User: Which surface of the structural head protein does this antibody Fv cover?

Target sequence: MQHVTVKTMNSGLKVIDLDGIRLKEKNIIQLRSIMNHDAAKQSSAFMHHDSQFNNVRIEFWREPSARIISLIKDAVA

Starting binder: VH: EVQLVQSGAEVKKPGSSVKVSCKASGYTSTINNIHWVRQAPGQSLEWIGYIDTGAGYTDYNQKFKNRATLTVDNPTNTAYMELSSLRSEDTAFYYCVNIFDLRFYWGQGTLVTVSS VL: DIQLTQSPSTLSASVGDRVTITCRASESLGEGELIGLTWFQQKPGKAPKLLMYAVSKLHSGVPSRFSGSGSGTEFTLTISSLQPDDFATYYCQQILGPRFSFGQGTKVEVK

A model of the two together, with the target as the first chain:
Amino acid sequence: MQHVTVKTMNSGLKVIDLDGIRLKEKNIIQLRSIMNHDAAKQSSAFMHHDSQFNNVRIEFWREPSARIISLIKDAVA
Amino acid sequence: EVQLVQSGAEVKKPGSSVKVSCKASGYTSTINNIHWVRQAPGQSLEWIGYIDTGAGYTDYNQKFKNRATLTVDNPTNTAYMELSSLRSEDTAFYYCVNIFDLRFYWGQGTLVTVSS
Amino acid sequence: DIQLTQSPSTLSASVGDRVTITCRASESLGEGELIGLTWFQQKPGKAPKLLMYAVSKLHSGVPSRFSGSGSGTEFTLTISSLQPDDFATYYCQQILGPRFSFGQGTKVEVK
Repeated sequence: MQHVTVKTMNSGLKVIDLDGIRLKEKNIIQLRSIMNHDAAKQSSAFMHHDSQFNNVRIEFWREPSARIISLIKDAVA
Repeated sequence: EVQLVQSGAEVKKPGSSVKVSCKASGYTSTINNIHWVRQAPGQSLEWIGYIDTGAGYTDYNQKFKNRATLTVDNPTNTAYMELSSLRSEDTAFYYCVNIFDLRFYWGQGTLVTVSS
Repeated sequence: DIQLTQSPSTLSASVGDRVTITCRASESLGEGELIGLTWFQQKPGKAPKLLMYAVSKLHSGVPSRFSGSGSGTEFTLTISSLQPDDFATYYCQQILGPRFSFGQGTKVEVK
């Protein structure tokens, strides 16, 4: 089960780190689709996908809403 | 500390293409994003686009969407920006930028001059 | 797209002066804990150098004479006592979604 936890970096930047071992291709596709959702744009979300280890980091340059967090949780459930 | 080293200055004719490289070094971890920004002499900065270096996901400023292509070669830790159908107003310094934890790491810039 | 308008476009000042540069956004950048409003310094022929991020957070190695403030649509960069090294062009920048926006720049030049 993939845990979705919002972490705060030293700068104050909010991030979600997703373990690539627990991610399938369908999860990656759905996460990328979510980045085009209004909730992601309003949170200034950036998705980074490390193809070597399949890890994903989502950075929020603006405070993430409950909506975008819920969408991410559903995508990796 | 990330260091970004860009390819050298280029002189191009209108209608041609240019491909600027940006090699990341200084720390062995793979960087996960590169933004491209340009600045015409004496003008403001202008965002071209962004690439996720892992999966190659890209997003472009609408102004450049049909002419700019961002790519990455992960084995060499090098990102590329190609701009086609060049015109004189594309004369600018082109910068690659990596962002980590709100810190901006800029390449040294590549002057691209478009003239007859 | 969010437009950033800086004022003044050019500022003449002397060493020791207090300098204030304003950046106005066409729509609110937010009121919360994190606002992606950044200030850069650029000297001729060089890449922009990060000064401040998240409105008021000083980047490592930047002198404390630089400060930033603001929220919503109006933000300021202040240099409390201008030094010879501070004659440069200053840019504000914001990020909402994938797009960066940049102010047009404020050139601080010797009086």

Reply: It covers a strand face bearing Leu13, Phe46 and His48, the loops around Ser11 and Trp61, and a helix at Arg32. Every structure and effect here is a prediction, with no binding measurements behind it. H: and L: mark the binder's heavy and light chains, and unprefixed residues are the target's. Numbering is sequential along each chain. Each mutant is built on and compared with the reference, the best design so far.

User: L:Leu96 in CDR-L3 rests against Arg62. What does L:Leu96Asp do?

Reply: The modelled interaction gets stronger, and this mutant becomes the reference. The aspartate only grazes Trp61. Elsewhere, H:Tyr57 gains contact with Arg32 and Phe46, and H:Asp101 bonds to the Ser11 backbone, while L:Gly97 loses its hydrogen bond to Ser44. An acid may suit the neighborhood of Arg62, though no salt bridge appears.

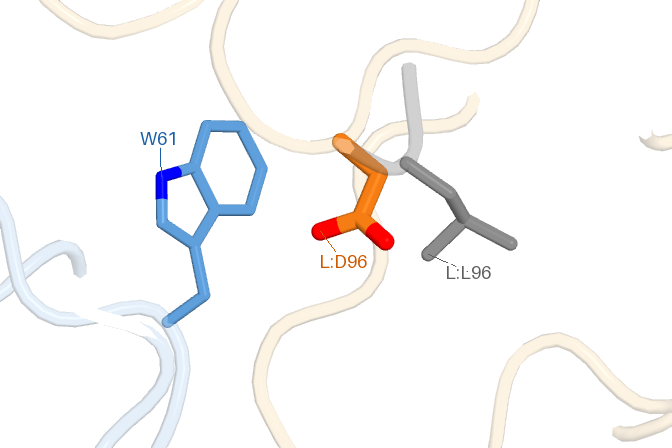
L:Leu96Asp beside Trp61, with the old side chain gray, the new one orange and target residues blue. In every panel, a dashed line is a polar contact in that particular model; only those that persist from model to model count as bonds in the text.

User: And L:Gly32Asp, where the CDR-L1 glycine has no stable contact?

Reply: It is expected to reduce affinity, so the reference stands. The aspartate forms a salt bridge with Arg62 and a backbone hydrogen bond with Glu63, but the binder shifts, and H:Asn33 and H:Tyr50 lose His48. That loss may outweigh the new ion pair.

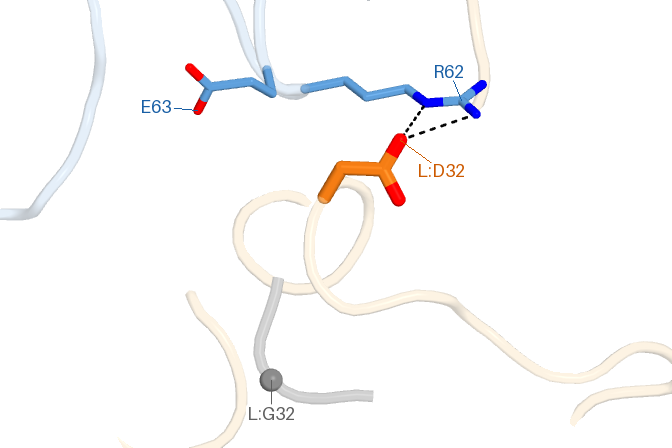
L:Gly32Asp with Arg62 and Glu63.

User: H:Tyr57 in CDR-H2 lies against Arg32 and Phe46, and H:Phe100 in CDR-H3 against Met9. What about H:Tyr57Met with H:Phe100Ile?

Reply: The pair is inferior by the score. In a shifted pose, the methionine meets Phe46, His48 and Glu59, while the isoleucine only brushes Asn10 and Ser11. H:Asn33 and H:Tyr50 again leave His48. Losing either aromatic ring could be responsible.

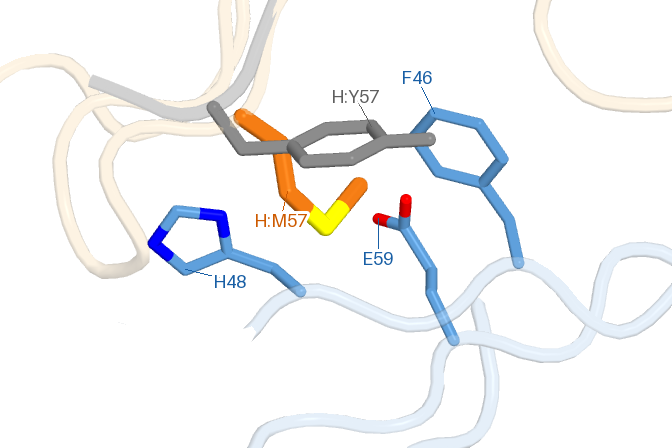
H:Tyr57Met with Phe46, His48 and Glu59.

User: H:Gly54 in CDR-H2 makes a backbone-to-backbone hydrogen bond with His49. How does H:Gly54Ala fare?

Reply: The modelled interaction gets much weaker. The alanine touches Asp50 and bonds through its backbone to Ser51 instead. H:Asn32 and H:Tyr50 lose His48, despite a new salt bridge between L:Asp96 and Arg62. Even a methyl group may disturb this close backbone approach.

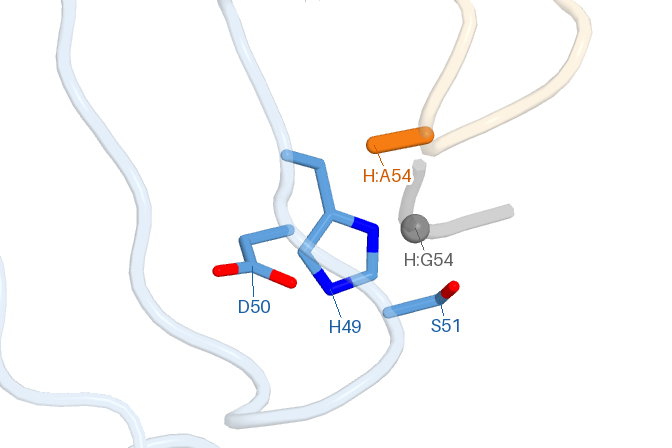
H:Gly54Ala with His49, Asp50 and Ser51.

User: Suppose H:Ser29Asp, H:Asp52Leu, H:Leu102Arg and L:Pro98Arg come together. Beforehand, H:Ser29 skims Asp50 and Phe53, H:Asp52 forms a salt bridge with Arg32, H:Leu102 contacts Ser11 and Trp61, and L:Pro98 contacts Phe46.

Reply: This is expected to be a far weaker binder, and no reliable binding arrangement emerges. Removing a salt bridge and placing charges against aromatic surfaces are plausible costs, but no single substitution can be blamed.

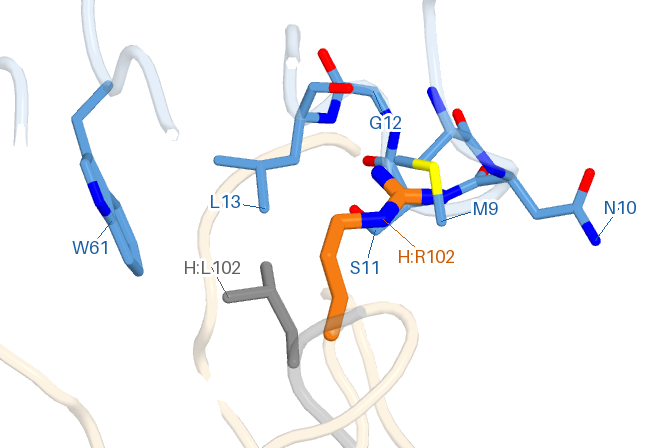
H:Leu102Arg laid onto the earlier pose, with Met9, Asn10, Ser11, Gly12, Leu13 and Trp61.

User: What about H:Asp52Thr with H:Gly54Asn, at the residues that bond to Arg32 and His49 respectively?

Reply: By the score it is far inferior, and the binder's placement is uncertain. Threonine cannot form the salt bridge, and asparagine adds bulk where alanine already fares poorly. Either or both could matter.

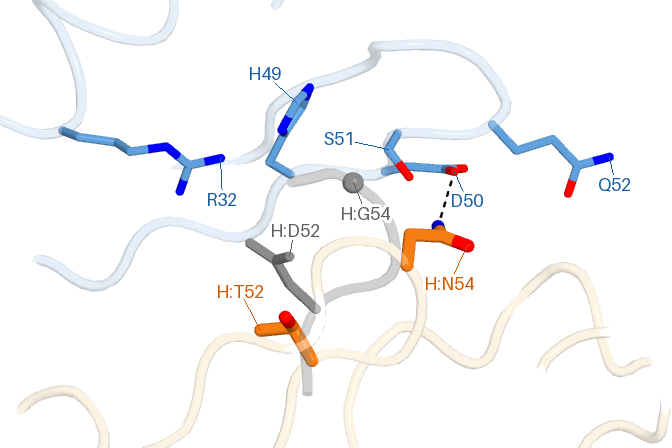
H:Gly54Asn and H:Asp52Thr with Arg32, His49, Asp50, Ser51 and Gln52.

User: H:Asn33 in CDR-H1 leans on His48, and L:Asp96 grazes Trp61. What happens with H:Asn33Asp and L:Asp96Leu?

Reply: They are expected to reduce affinity sharply, leaving no dependable pose. Restoring the leucine undoes the earlier gain. The starting design does dock with that leucine, so the new charge beside His48 probably contributes too.

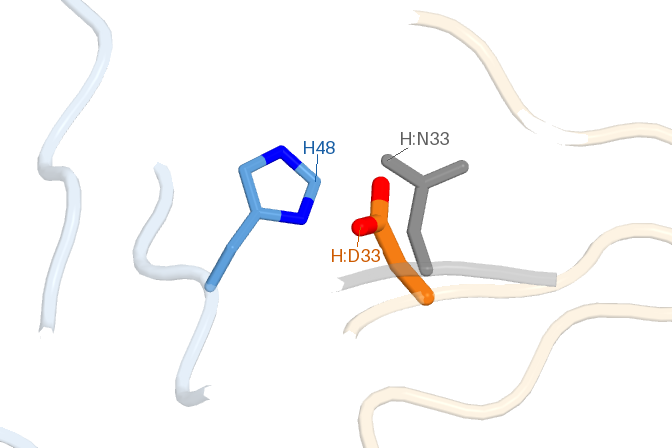
H:Asn33Asp laid onto the earlier pose, with His48.

User: And L:Gly97Lys, where the CDR-L3 glycine lightly touches Phe46 and Trp61?

Reply: The modelled interaction becomes far weaker, with no trustworthy docking. A long, charged side chain probably fits badly beside these rings, or the loop may need glycine's flexibility.

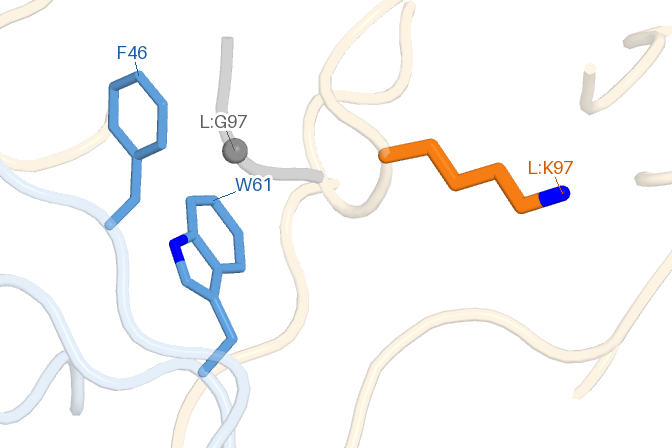
L:Gly97Lys laid onto the earlier pose, with Phe46 and Trp61.

User: What if L:Asp96Lys reverses the charge of the residue grazing Trp61?

Reply: The mutant is expected to be a weaker binder. The lysine sits at the fringe of Lys41, Ser44 and Arg62, the pose moves, and H:Asn33 and H:Tyr50 lose His48. Repulsion from the basic neighbors would fit the predicted preference for aspartate over both leucine and lysine.

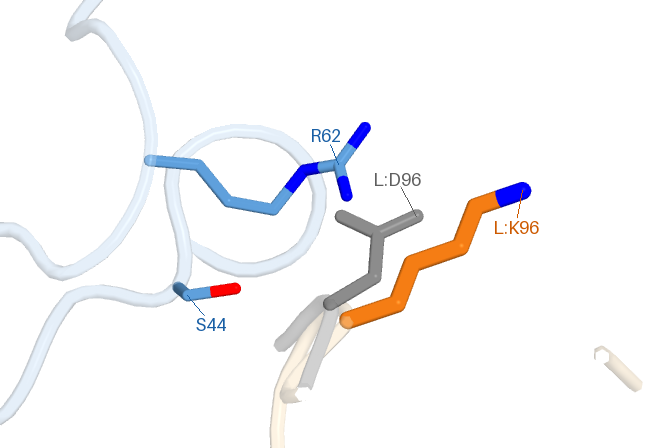
L:Asp96Lys with Ser44 and Arg62.

User: H:Asn32 in CDR-H1 sits against His48 and Asp50. What does H:Asn32Lys do?

Reply: It is markedly inferior by the score. The lysine hardly reaches His48, and H:Tyr57 loses Phe46. A compact, neutral side chain seems to fit this strand better than a long cation.

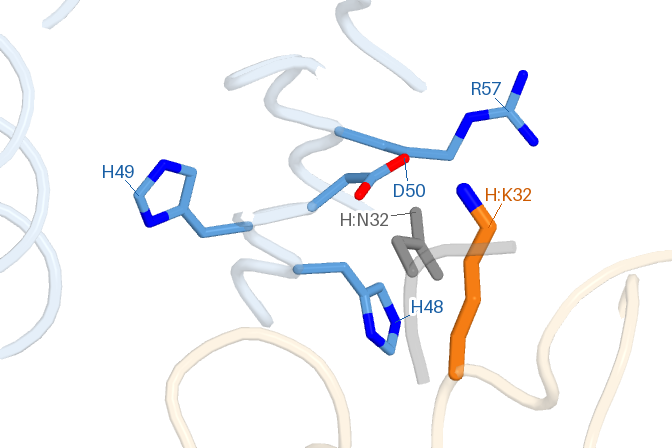
H:Asn32Lys with His48, His49, Asp50 and Arg57.

User: H:Asp101 in CDR-H3 contacts Met9 and hydrogen-bonds to Ser11 and the backbones of Asn10 and Ser11. How about H:Asp101Asn?

Reply: The modelled interaction gets weaker. The asparagine makes a backbone hydrogen bond to Glu59 instead, and in the altered pose H:Asn33 and H:Tyr50 give up His48. A neutral amide probably holds the Ser11 loop less well than a carboxylate.

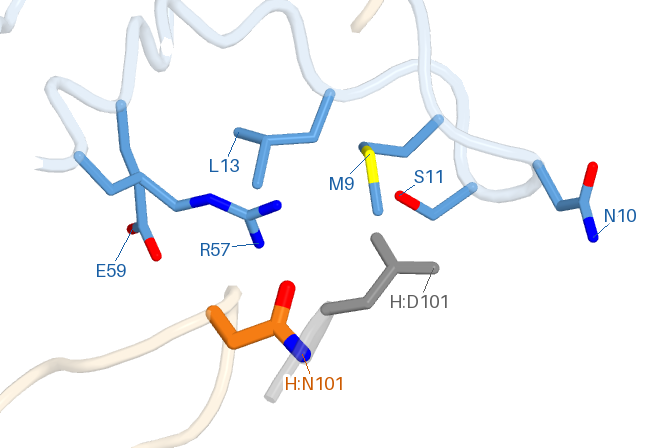
H:Asp101Asn with Met9, Asn10, Ser11, Leu13, Arg57 and Glu59.

User: Consider H:Ser29Ile with H:Thr53Asn. The serine skims Asp50 and Phe53, and the threonine's backbone bonds to His49 and Ser51.

Reply: A large drop in affinity is expected. Neither new residue keeps a stable contact, H:Tyr50 loses His48, and H:Tyr57 loses Phe46. Disrupted CDR-H2 backbone pairing is a likely cause, though the substitutions are not tested separately.

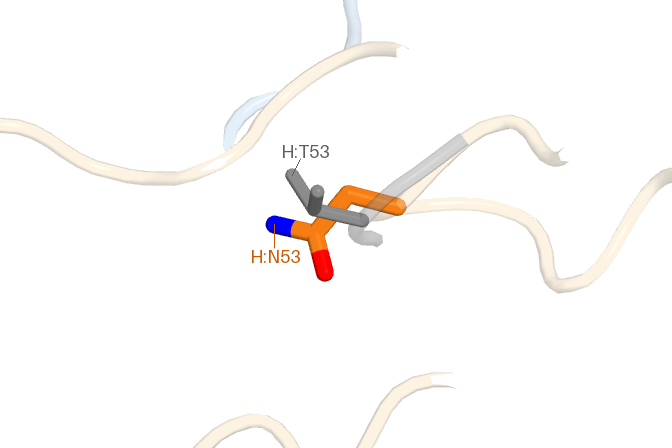
H:Thr53Asn, with no target residue close enough to be drawn.

User: What follows from H:Tyr57Ala, which removes the ring lying on Arg32 and Phe46?

Reply: This mutant is expected to be a much weaker binder. The alanine has no lasting contact, and H:Tyr50 loses both Phe46 and His48, although L:Glu33 gains a salt bridge with Arg62. Alanine may be too small to support the neighboring packing.

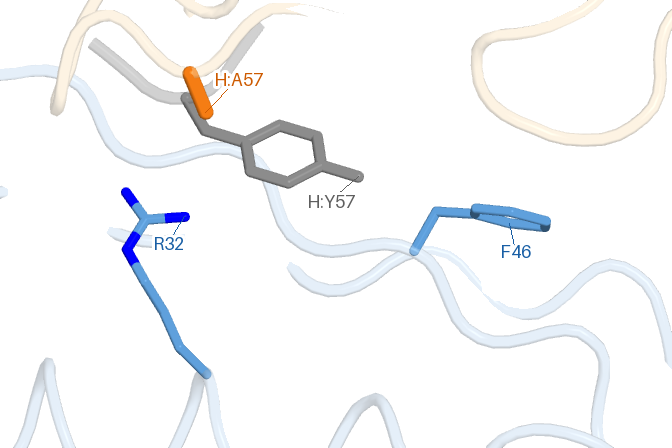
H:Tyr57Ala with Arg32 and Phe46.

User: L:Glu33 in CDR-L1 has no consistent contact, and L:Pro98 in CDR-L3 rests on Phe46. What about L:Glu33Gln with L:Pro98Gln?

Reply: The pair is superior by the score and becomes the reference, retaining L:Asp96. L:Gln33 lightly touches Trp61, Arg62 and Glu63, and L:Gln98 keeps the Phe46 contact, while H:Tyr57 loses it. Removing a negative charge near Glu63 may help, but the contacts do not clearly explain the gain or assign it to either substitution.

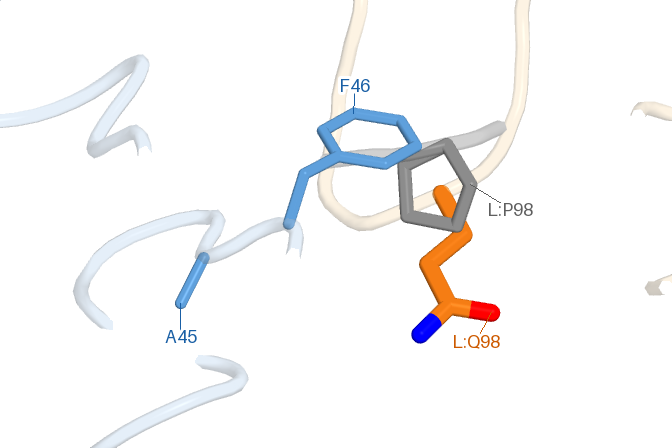
L:Pro98Gln with Ala45 and Phe46.

User: Now take H:Tyr57Val, H:Asp101Glu, H:Leu102Val and L:Gly32Asp. H:Tyr57 touches Arg32, H:Asp101 contacts Met9 and bonds to Ser11, H:Leu102 lies on Ser11, Leu13 and Trp61, and L:Gly32 has no regular partner.

Reply: Together they are expected to enhance affinity, and all four enter the reference. The pose shifts, with H:Val57 meeting Asn36 and H:Val102 keeping the leucine's partners. H:Glu101 forms a salt bridge with Arg57 and a backbone hydrogen bond to Glu59, despite lying near that residue's like charge. L:Asp32 pairs with Arg62.

The salt bridges plausibly help, but no substitution can take the credit alone. L:Gly32Asp is unfavorable by itself in the earlier reference, so its value may depend on its surroundings.

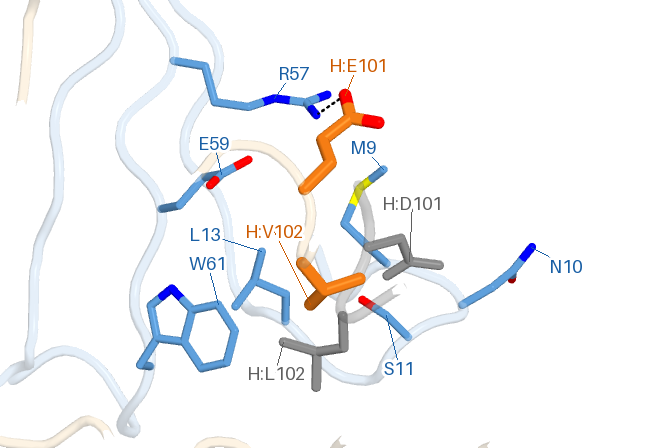
H:Asp101Glu and H:Leu102Val with Met9, Asn10, Ser11, Leu13, Arg57, Glu59 and Trp61.

User: H:Asn32 now lies along Met47, His48 and His49, bonding to the His49 backbone. L:Gln98 bonds to the backbones of Met35 and Ala45 and touches Lys41, Ser44 and Phe46. What do H:Asn32His and L:Gln98Pro do?

Reply: The modelled interaction gets much weaker, so the reference stays. The histidine preserves the asparagine's contacts, whereas the proline keeps only Lys41. This suggests that the lost glutamine hydrogen bonds matter in this pose, though a cost from histidine cannot be excluded.

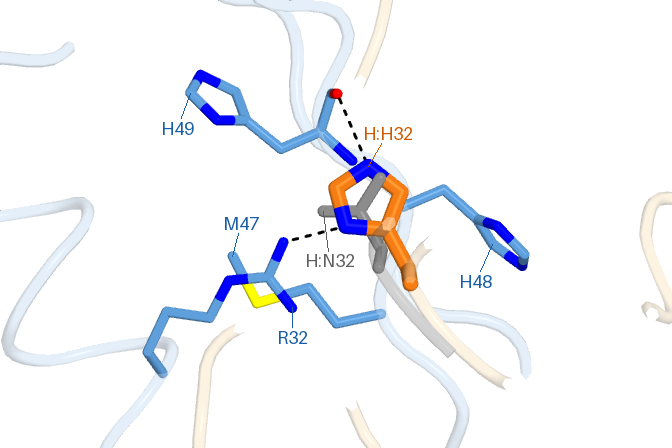
H:Asn32His with Arg32, Met47, His48 and His49.

User: Which design is best overall?

Reply: It carries H:Tyr57Val, H:Asp101Glu, H:Leu102Val, L:Gly32Asp, L:Glu33Gln, L:Leu96Asp and L:Pro98Gln. It is far superior to the start by the score, and its interface is predicted with confidence.

Final binder: VH: EVQLVQSGAEVKKPGSSVKVSCKASGYTSTINNIHWVRQAPGQSLEWIGYIDTGAGVTDYNQKFKNRATLTVDNPTNTAYMELSSLRSEDTAFYYCVNIFEVRFYWGQGTLVTVSS VL: DIQLTQSPSTLSASVGDRVTITCRASESLGEDQLIGLTWFQQKPGKAPKLLMYAVSKLHSGVPSRFSGSGSGTEFTLTISSLQPDDFATYYCQQIDGQRFSFGQGTKVEVK

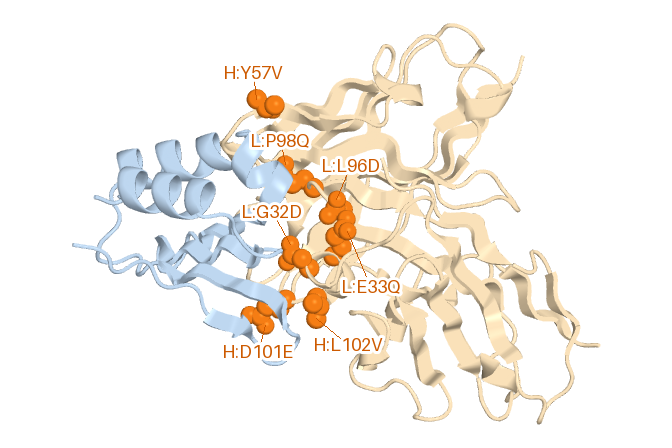
The final complex, with the target pale blue, the binder pale orange and side chains that differ from the start as orange spheres.

User: So what does this target want from a binder?

Reply: The predictions favor nonpolar cover for Phe46, Trp61 and Leu13, supplied by H:Tyr50, H:Ile99, H:Val102, L:Ile35 and L:Ile95. They favor acids facing the surrounding arginines: L:Asp32 and L:Asp96 at Arg62, and H:Glu101 at Arg57. Neutral amides suit exposed backbone, with H:Asn32 at His49 and L:Gln98 at Met35 and Ala45. H:Phe100 covers His48, and L:Lys57 bonds to the Ser11 loop. Several of these residues arrive in groups or are never varied, so their individual worth is uncertain.

The predictions also favor keeping H:Gly54 and L:Gly97. They argue against lysine at H:32, L:96 or L:97, alanine at H:57 and asparagine at H:101. A new salt bridge is not enough by itself, since several mutants gain one at Arg62 yet fare worse as they lose contacts around His48.